Target, a phage tail collar domain protein from Eubacteriales: MDIEYYIGGIVLFPYNFAPAGWAPCQGQILQISQYQALFALIGATYGGDGRTTFALPNLKGASPLPDMGYYIATIGIFPTRP

Starting antibody Fv, numbered sequentially along each chain: VH: QVQLQESGPGLVKPSETLSLTCTVSGGSISGGVYLWGWIRQPPGKGLEWIGSILPRGYAYYNPSLKSRVTISVDTSKNQFSLKMNSMTAADTAVYYCARADFEYDYSTNTLNSSYFAYWGQGTLVTVSS VL: QSALTQPPSVSGAPGQRVAISCTGSSANIGAYGSVHWYQQLPRTAPKLLIYGSSKRPSGVPDRFSGSQSGTSASLVITGLQPEDEADYFCQSAGSNFLDAVFGTGTKVTVL

Co-folded model of the target and the binder:
């Protein structure tokens, strides 16, 4: 499915796997060098050292619906602001 | 268009702390994906990056100045600030604030290095007794 | 974390072509970045002239062009005009794409 999302958009999916271009929001540490655009958007707000690493939000268990999880877009449209 | 304006004292005594503020108008510091930076230029010399701040991230500093520099943001006033401790005559310079923009490369899904798209007019800071 | 190297000065007559080199290393220009260029007219703030190594912001004449190869970049001014007499600085990231490193600066003199 060719749906474009803004990078850093968080969506609730009923999957037990992350679709290509998405990562589960489970607080994991990512390398800035591999997720530069996502880091520019969220920074080290959720952890990491802010120099080589940063963390995703930890929304494990925060779903308002059973058997659904939060996922963050790691590729997509880079948001521009007016 | 976004506009930036430096404010603060033009004269600082040796060993004291410089405190400058950049006021942003025509746009919001929290309203986009930008670095907000400080750059200085000693009279007759080149440009030296001091540091930049991502409002949702960390401040990033020139390693040669890091030990005495702090950059902060106040989103409620739409301002960001520079503090530089232990000023000496060598710190006499024009100080600029600037907004750095990113360029996203869709072919590689990466950001290129940032560039300073908008600059304040600069403020001369003289370090003298 | 050294400054990018530029010639201290270049000169040309009106209408001529001048080129300004910007030399870095694998730790800055070669790492994650493009090279950007700024024009600083006397007693004014720097102004973005070229970004992304070769792109011109709106309002910058097409006689200004930029290029990058490896760890070096070049700014070319064709059809040199008297108002082009200014200082020119290149800039890249440092070892982190959020850091910035400026070049040493080049004075362009129009003869």

All structures and effects on binding below were computed, and none was tested by experiment.

## Design 1

Heavy P55R replaced a proline with no lasting target contact, and heavy Y58D replaced a tyrosine resting on target A44. Once both were introduced, predicted binding was neither tighter nor weaker, and the starting design was kept. Heavy R55 and D58 hydrogen-bonded to the backbone of target L41 and A44, respectively, perhaps only offsetting the cost of shedding water from charged groups.

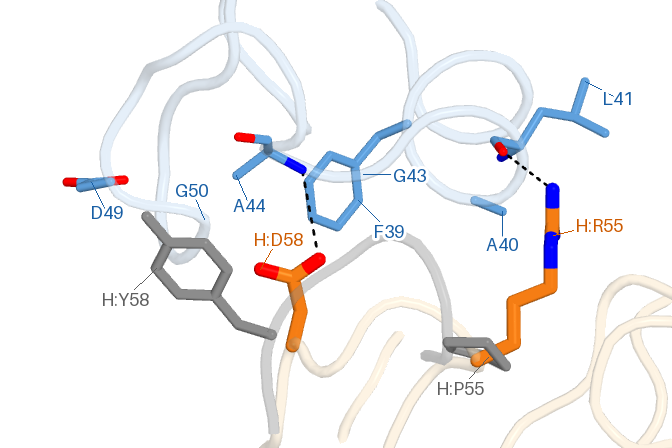
Heavy Y58D and P55R near target L41 and A44, with old side chains in gray, new ones in orange and target residues in blue. Here and below, any dashes link polar atoms that lie close in one sampled model; the description keeps to bonds found in a majority of the models.

## Design 2

The mutations were heavy R56V, heavy Y106M and light F97D. The arginine had grazed target L41 through T45, the tyrosine had contacted target I77 and hydrogen-bonded to the F78 backbone, and the phenylalanine had rested on target I32 and Q36. Against the starting design, the prediction was worse. The binder could not be placed reliably, so the loss of aromatic packing was only a possible cause.

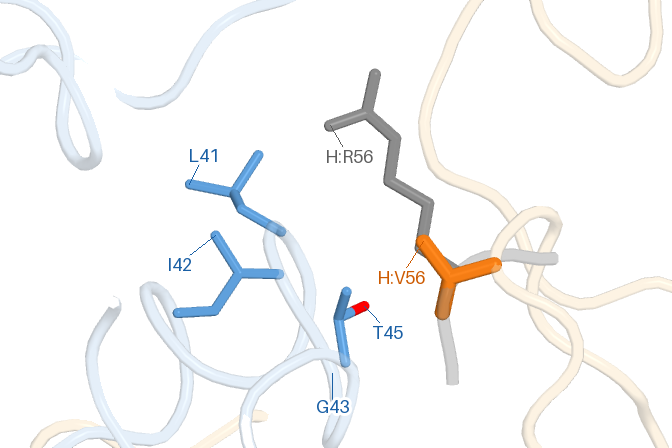
Heavy R56V, overlaid on the earlier design's pose, near target L41, I42, G43 and T45.

## Design 3

Heavy Y58D again removed the ring from target A44, this time with light D99E at a position lacking stable contact. The pair brought no clear predicted change from the starting design and was dropped. Heavy D58 bonded to the target A44 backbone while light E99 stayed unengaged, suggesting an even trade of packing for a hydrogen bond.

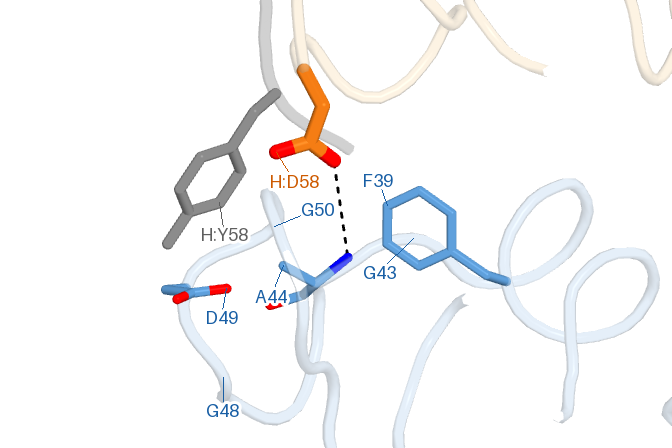
Heavy Y58D near target F39, G43 and A44.

## Design 4

Heavy R56A shortened the arginine skimming target L41 through T45, heavy Y58D replaced the ring on target A44, and light N96F changed an unengaged asparagine. With these in place, the binder was predicted to bind far more tightly and became the best design so far.

Light F96 packed against target I32 and R51. Heavy D58 lay against target G43 and A44 while bonding to the A44 backbone, and heavy A56 made only glancing contact. Since heavy Y58D had appeared neutral before, the gain probably involved the new aromatic contact, the removal of the bulky arginine, or both.

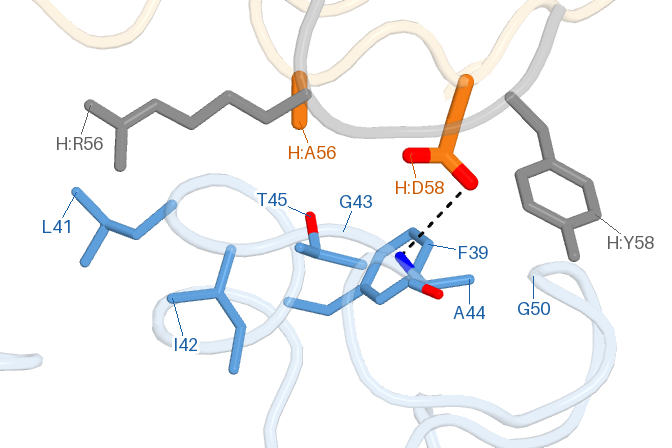
Heavy Y58D and R56A near target I42, G43, A44 and T45.

## Design 5

Heavy D58H, heavy Y106F and light S95Y came next. The aspartate had engaged target G43 and A44, the tyrosine had held target I77 and F78, and the serine had brushed target R51. Compared with design 4, the prediction was far worse. No dependable pose emerged, though losing the aspartate's and tyrosine's hydrogen bonds to the target backbone may have contributed.

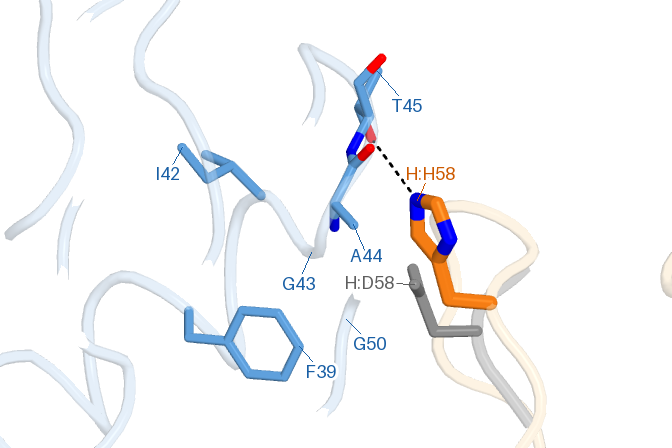
Heavy D58H near target G43 and A44.

## Design 6

Heavy P55R and light A31K changed residues without persistent contacts, while light D99E lengthened an aspartate that by now formed a salt bridge with target R51. The result was a predicted improvement on design 4, and all three mutations were carried forward.

Heavy R55 hydrogen-bonded to the target L41 backbone, light E99 kept the salt bridge, and light K31 remained unengaged. Elsewhere, heavy L54 gained packing against target F39, and heavy L111 gained a backbone hydrogen bond to target Q36. Heavy P55R and light D99E had shown no benefit in earlier combinations, so any contribution probably depended on the surrounding mutations.

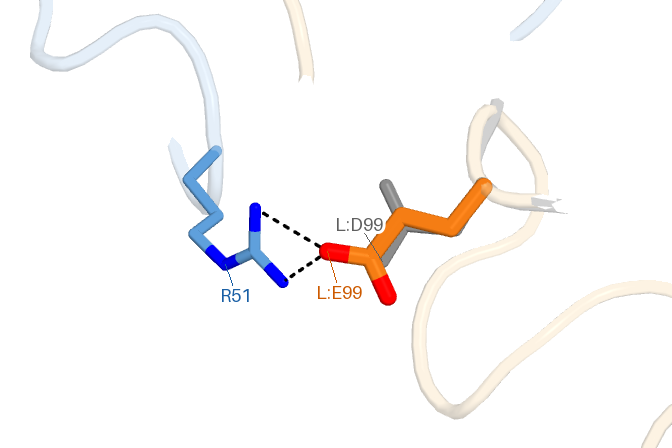
Light D99E beside target R51.

## Design 7

Heavy D58Y restored tyrosine where aspartate had engaged target G43 and A44, and light F96L and E99D changed residues contacting target R51. Once these were made, predicted binding became far weaker than in design 6. The complex was too uncertain to interpret. Heavy Y58 and light D99 had both been tolerated earlier, which cast suspicion on the loss of the light F96 ring without isolating it.

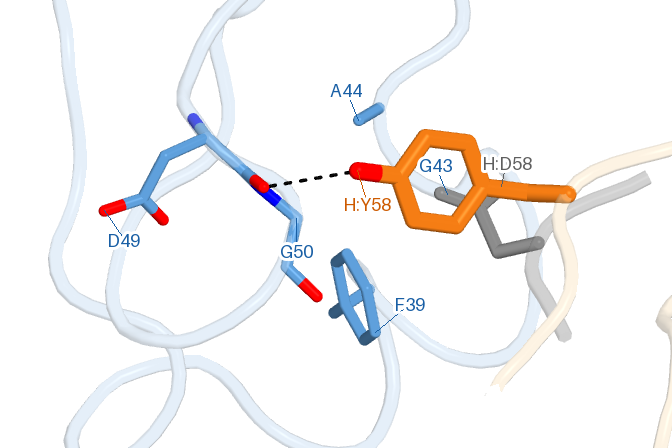
Heavy D58Y near target F39, G43 and A44.

## Design 8

Heavy G32V replaced a glycine grazing target P79, and heavy N109V replaced an asparagine lying against target I75. Measured against design 6 in the predictions, this design fared worse. Heavy V32 reached target T80 and R81, but heavy V109 kept only faint contact with target I75. That loosening, or the loss of glycine's flexibility, may have outweighed the added packing.

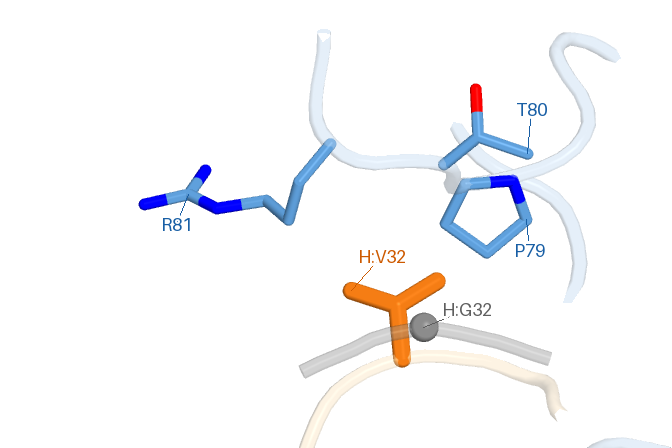
Heavy G32V near target P79, T80 and R81.

## Design 9

The mutations were heavy Y104N, heavy L111A and light E99S. The tyrosine had covered target I7, A37 and F78, the leucine had contacted target Q36, A37 and F78, and the glutamate had paired with target R51. The set was a large predicted regression from design 6. No trustworthy placement was found, but the shorter side chains would be expected to give up both hydrophobic packing and the salt bridge.

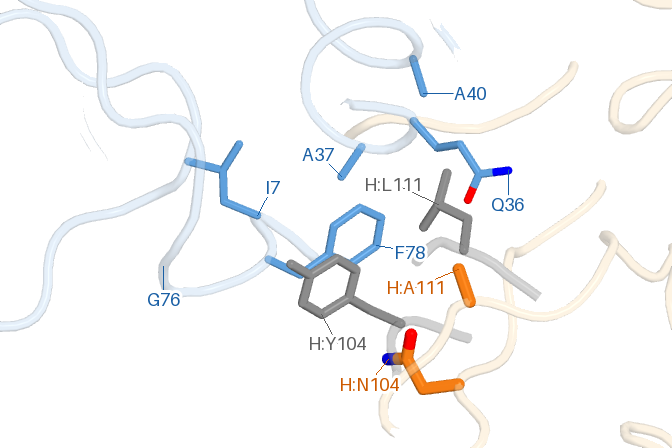
Heavy Y104N and L111A, overlaid on the earlier design's pose, near target I7, Q36, A37 and F78.

## Design 10

Heavy Y60H changed a tyrosine that rested on target F39 and bonded to the G50 backbone. Alongside it, heavy Y104R replaced the ring on target I7, A37 and F78, and light F97L the ring on target I32 and Q36. With these introduced, modeled binding was far weaker than in design 6.

Heavy H60 only skimmed the target, and light L97 lost target I32. Heavy R104 retained target F78 and bonded to the G76 backbone, but left I7 and A37. Heavy R55 and Y106 lost their hydrogen bonds, although heavy G31 gained one to target R81. The new polar contacts apparently could not cover these losses.

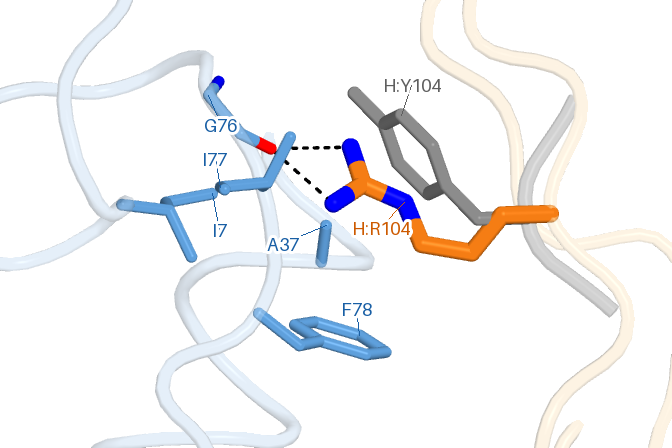
Heavy Y104R near target I7, A37, G76 and F78.

## Design 11

Heavy Y104Q replaced the same ring on target I7, A37 and F78, and heavy T110S trimmed a residue brushing target Q36. The prediction was roughly equivalent to design 6, which remained the best design so far.

Heavy Q104 kept target F78 and bonded to the G76 backbone. Heavy Y106 lost its hydrogen bond, but new backbone-to-backbone bonds joined heavy G31 to target R81 and heavy N109 to target Q36 and A37. These may have compensated, suggesting that a ring at heavy 104 was not essential.

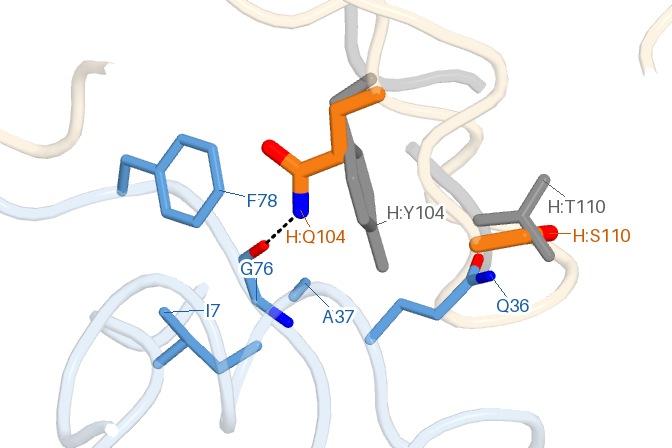
Heavy Y104Q and T110S near target Q36, A37, G76 and F78.

## Design 12

Heavy Y106F removed the hydroxyl from the tyrosine engaging target I77 and the F78 backbone, and heavy L111M replaced the leucine on target Q36, A37 and F78. The pair was a predicted step back from design 6. Heavy M111 preserved the leucine's contacts, whereas heavy F106 lost the hydrogen bond and shifted to target G76. The missing hydroxyl therefore seemed the likelier cause.

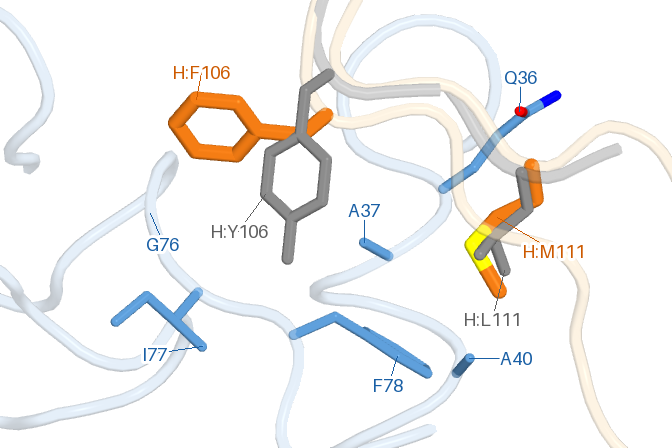
Heavy L111M and Y106F near target Q36, A37, G76, I77 and F78.

## Design 13

Heavy L54H replaced a leucine seated on target F39 and A40, and light E99D shortened the partner of target R51. Once both were in, the binder was predicted to bind far more weakly than design 6.

The salt bridge survived, but heavy H54 exchanged its packing for a hydrogen bond to the target A40 backbone. Heavy D58 lost target G43, heavy N109 lost target I75, and heavy L111 lost its bond to target Q36. A polar ring on this hydrophobic patch may have unsettled the wider interface.

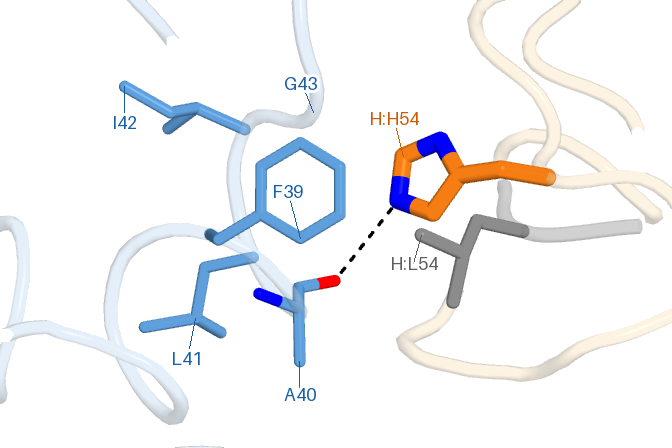
Heavy L54H near target F39, A40 and L41.

## Design 14

Heavy D58N neutralized the aspartate at target G43 and A44, light F97L replaced the ring on target I32 and Q36, and light L98P replaced the leucine on target F39. Relative to design 6, the computed outcome was far worse. Without a reliable pose, contacts could not explain it, though proline may have distorted the light CDR3 loop.

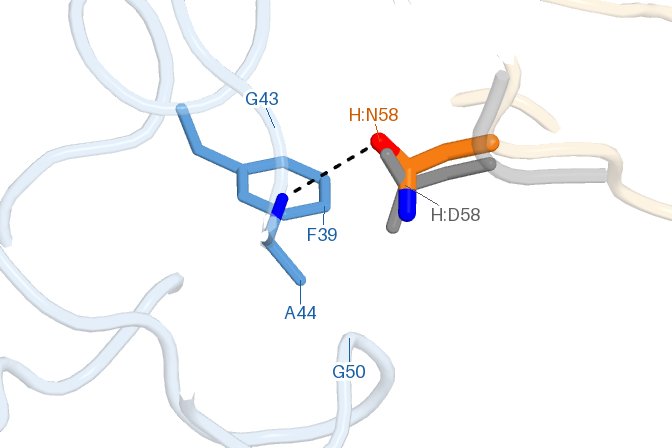
Heavy D58N near target F39, G43, A44 and G50.

## Design 15

The mutations were heavy G32P, heavy L111R and light E99L. The glycine had grazed target P79, the leucine had sat on target Q36, A37 and F78, and the glutamate had paired with target R51. This was a large predicted regression from design 6. The binding geometry was uncertain, but a charge in a hydrophobic site, a lost salt bridge and a stiffened loop were all plausible costs.

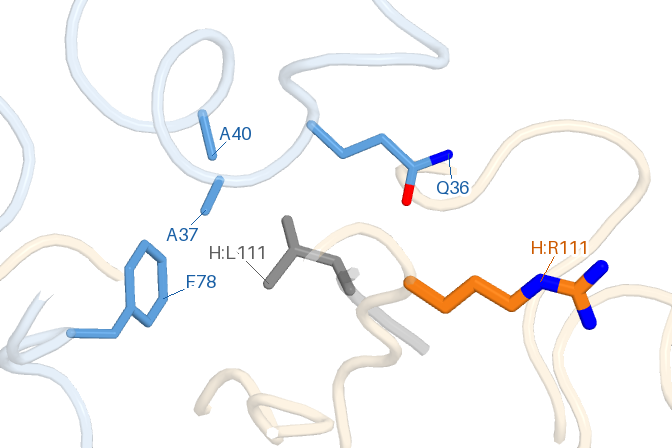
Heavy L111R near target Q36, A37, A40 and F78.

## Design 16

Heavy L111I reshaped the side chain on target Q36, A37 and F78, and light F97Y added a hydroxyl to the ring on target I32 and Q36. With both introduced, predicted binding was tighter than in design 6, making this the best design so far.

Both residues kept their contacts, and light Y97 added a hydrogen bond to the target Q36 backbone. Heavy V33 also gained a backbone-to-backbone bond with target P79. Adding hydrogen bonds without sacrificing packing probably helped, although neither mutation was tried alone.

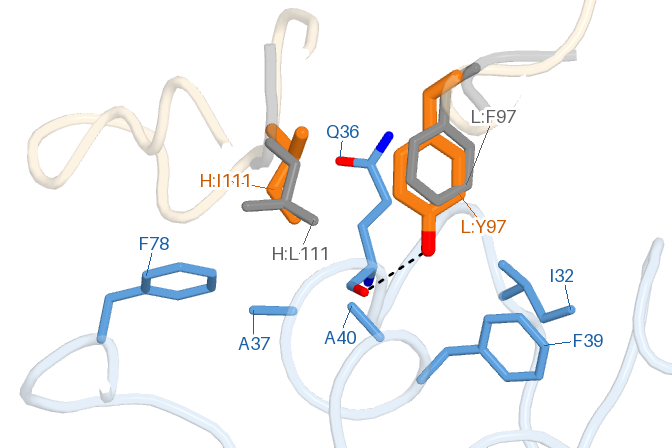
Heavy L111I and light F97Y near target I32, Q36, A37 and F78.

## Design 17

Heavy I111F enlarged the residue on target Q36, A37 and F78, and light F96Y added a hydroxyl to the ring on target I32 and R51. Against design 16, the prediction was far worse.

Heavy F111 additionally reached target A40, while light Y96 bonded to the target R51 backbone but left I32. The hydrogen bonds gained in design 16 disappeared, as did the packing of heavy V33 against target P79. Either larger side chain may have pushed the interface out of register.

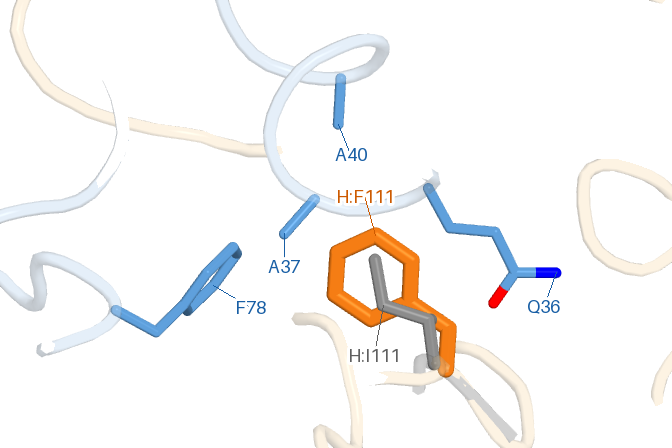
Heavy I111F near target Q36, A37, A40 and F78.

## Final design

Design 16 was the best overall, predicted to bind far better than the start, with moderate confidence in its modeled interface. It carried heavy P55R, R56A, Y58D and L111I, and light A31K, N96F, F97Y and D99E.

Final sequence: VH: QVQLQESGPGLVKPSETLSLTCTVSGGSISGGVYLWGWIRQPPGKGLEWIGSILRAGDAYYNPSLKSRVTISVDTSKNQFSLKMNSMTAADTAVYYCARADFEYDYSTNTINSSYFAYWGQGTLVTVSS VL: QSALTQPPSVSGAPGQRVAISCTGSSANIGKYGSVHWYQQLPRTAPKLLIYGSSKRPSGVPDRFSGSQSGTSASLVITGLQPEDEADYFCQSAGSFYLEAVFGTGTKVTVL

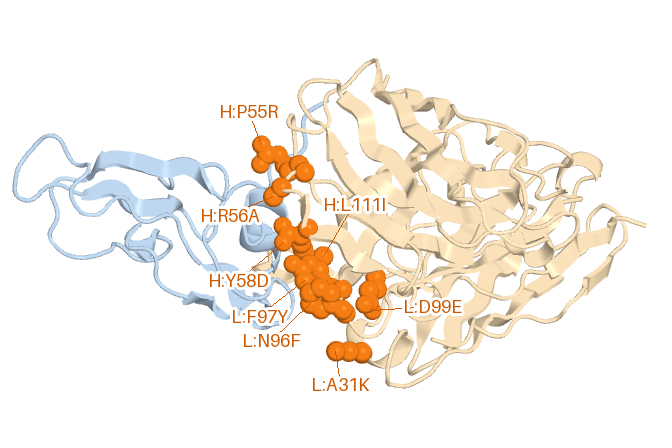
The final complex, with the target in pale blue, the binder in pale orange and side chains that differ from the start as orange spheres.

## What the predictions favored

The predictions favored hydrophobic cover over target A37, F39, A40 and F78, supplied by heavy V33, L54, Y60, F102, Y104 and I111 and light L98. A medium-sized branched side chain suited heavy 111, while heavy 104 tolerated glutamine in one combination. Target I32 was best matched by the rings of light F96 and Y97, and target R51 by an acid at light 99.

Around this packing, the favored side chains hydrogen-bonded to the target backbone: heavy R55 to L41, heavy D58 to A44, heavy Y60 to G50, heavy Y106 to F78 and light Y97 to Q36. A small alanine at heavy 56 fitted against target I42.

Because mutations always came in groups, the warnings remained tentative. The predictions disfavored designs with histidine at heavy 54, a tiny, charged or aromatic residue at heavy 111, or replacements for heavy G32 or Y106. They likewise disfavored those that gave up the rings at light 96 and 97 or the acids at heavy 58 and light 99.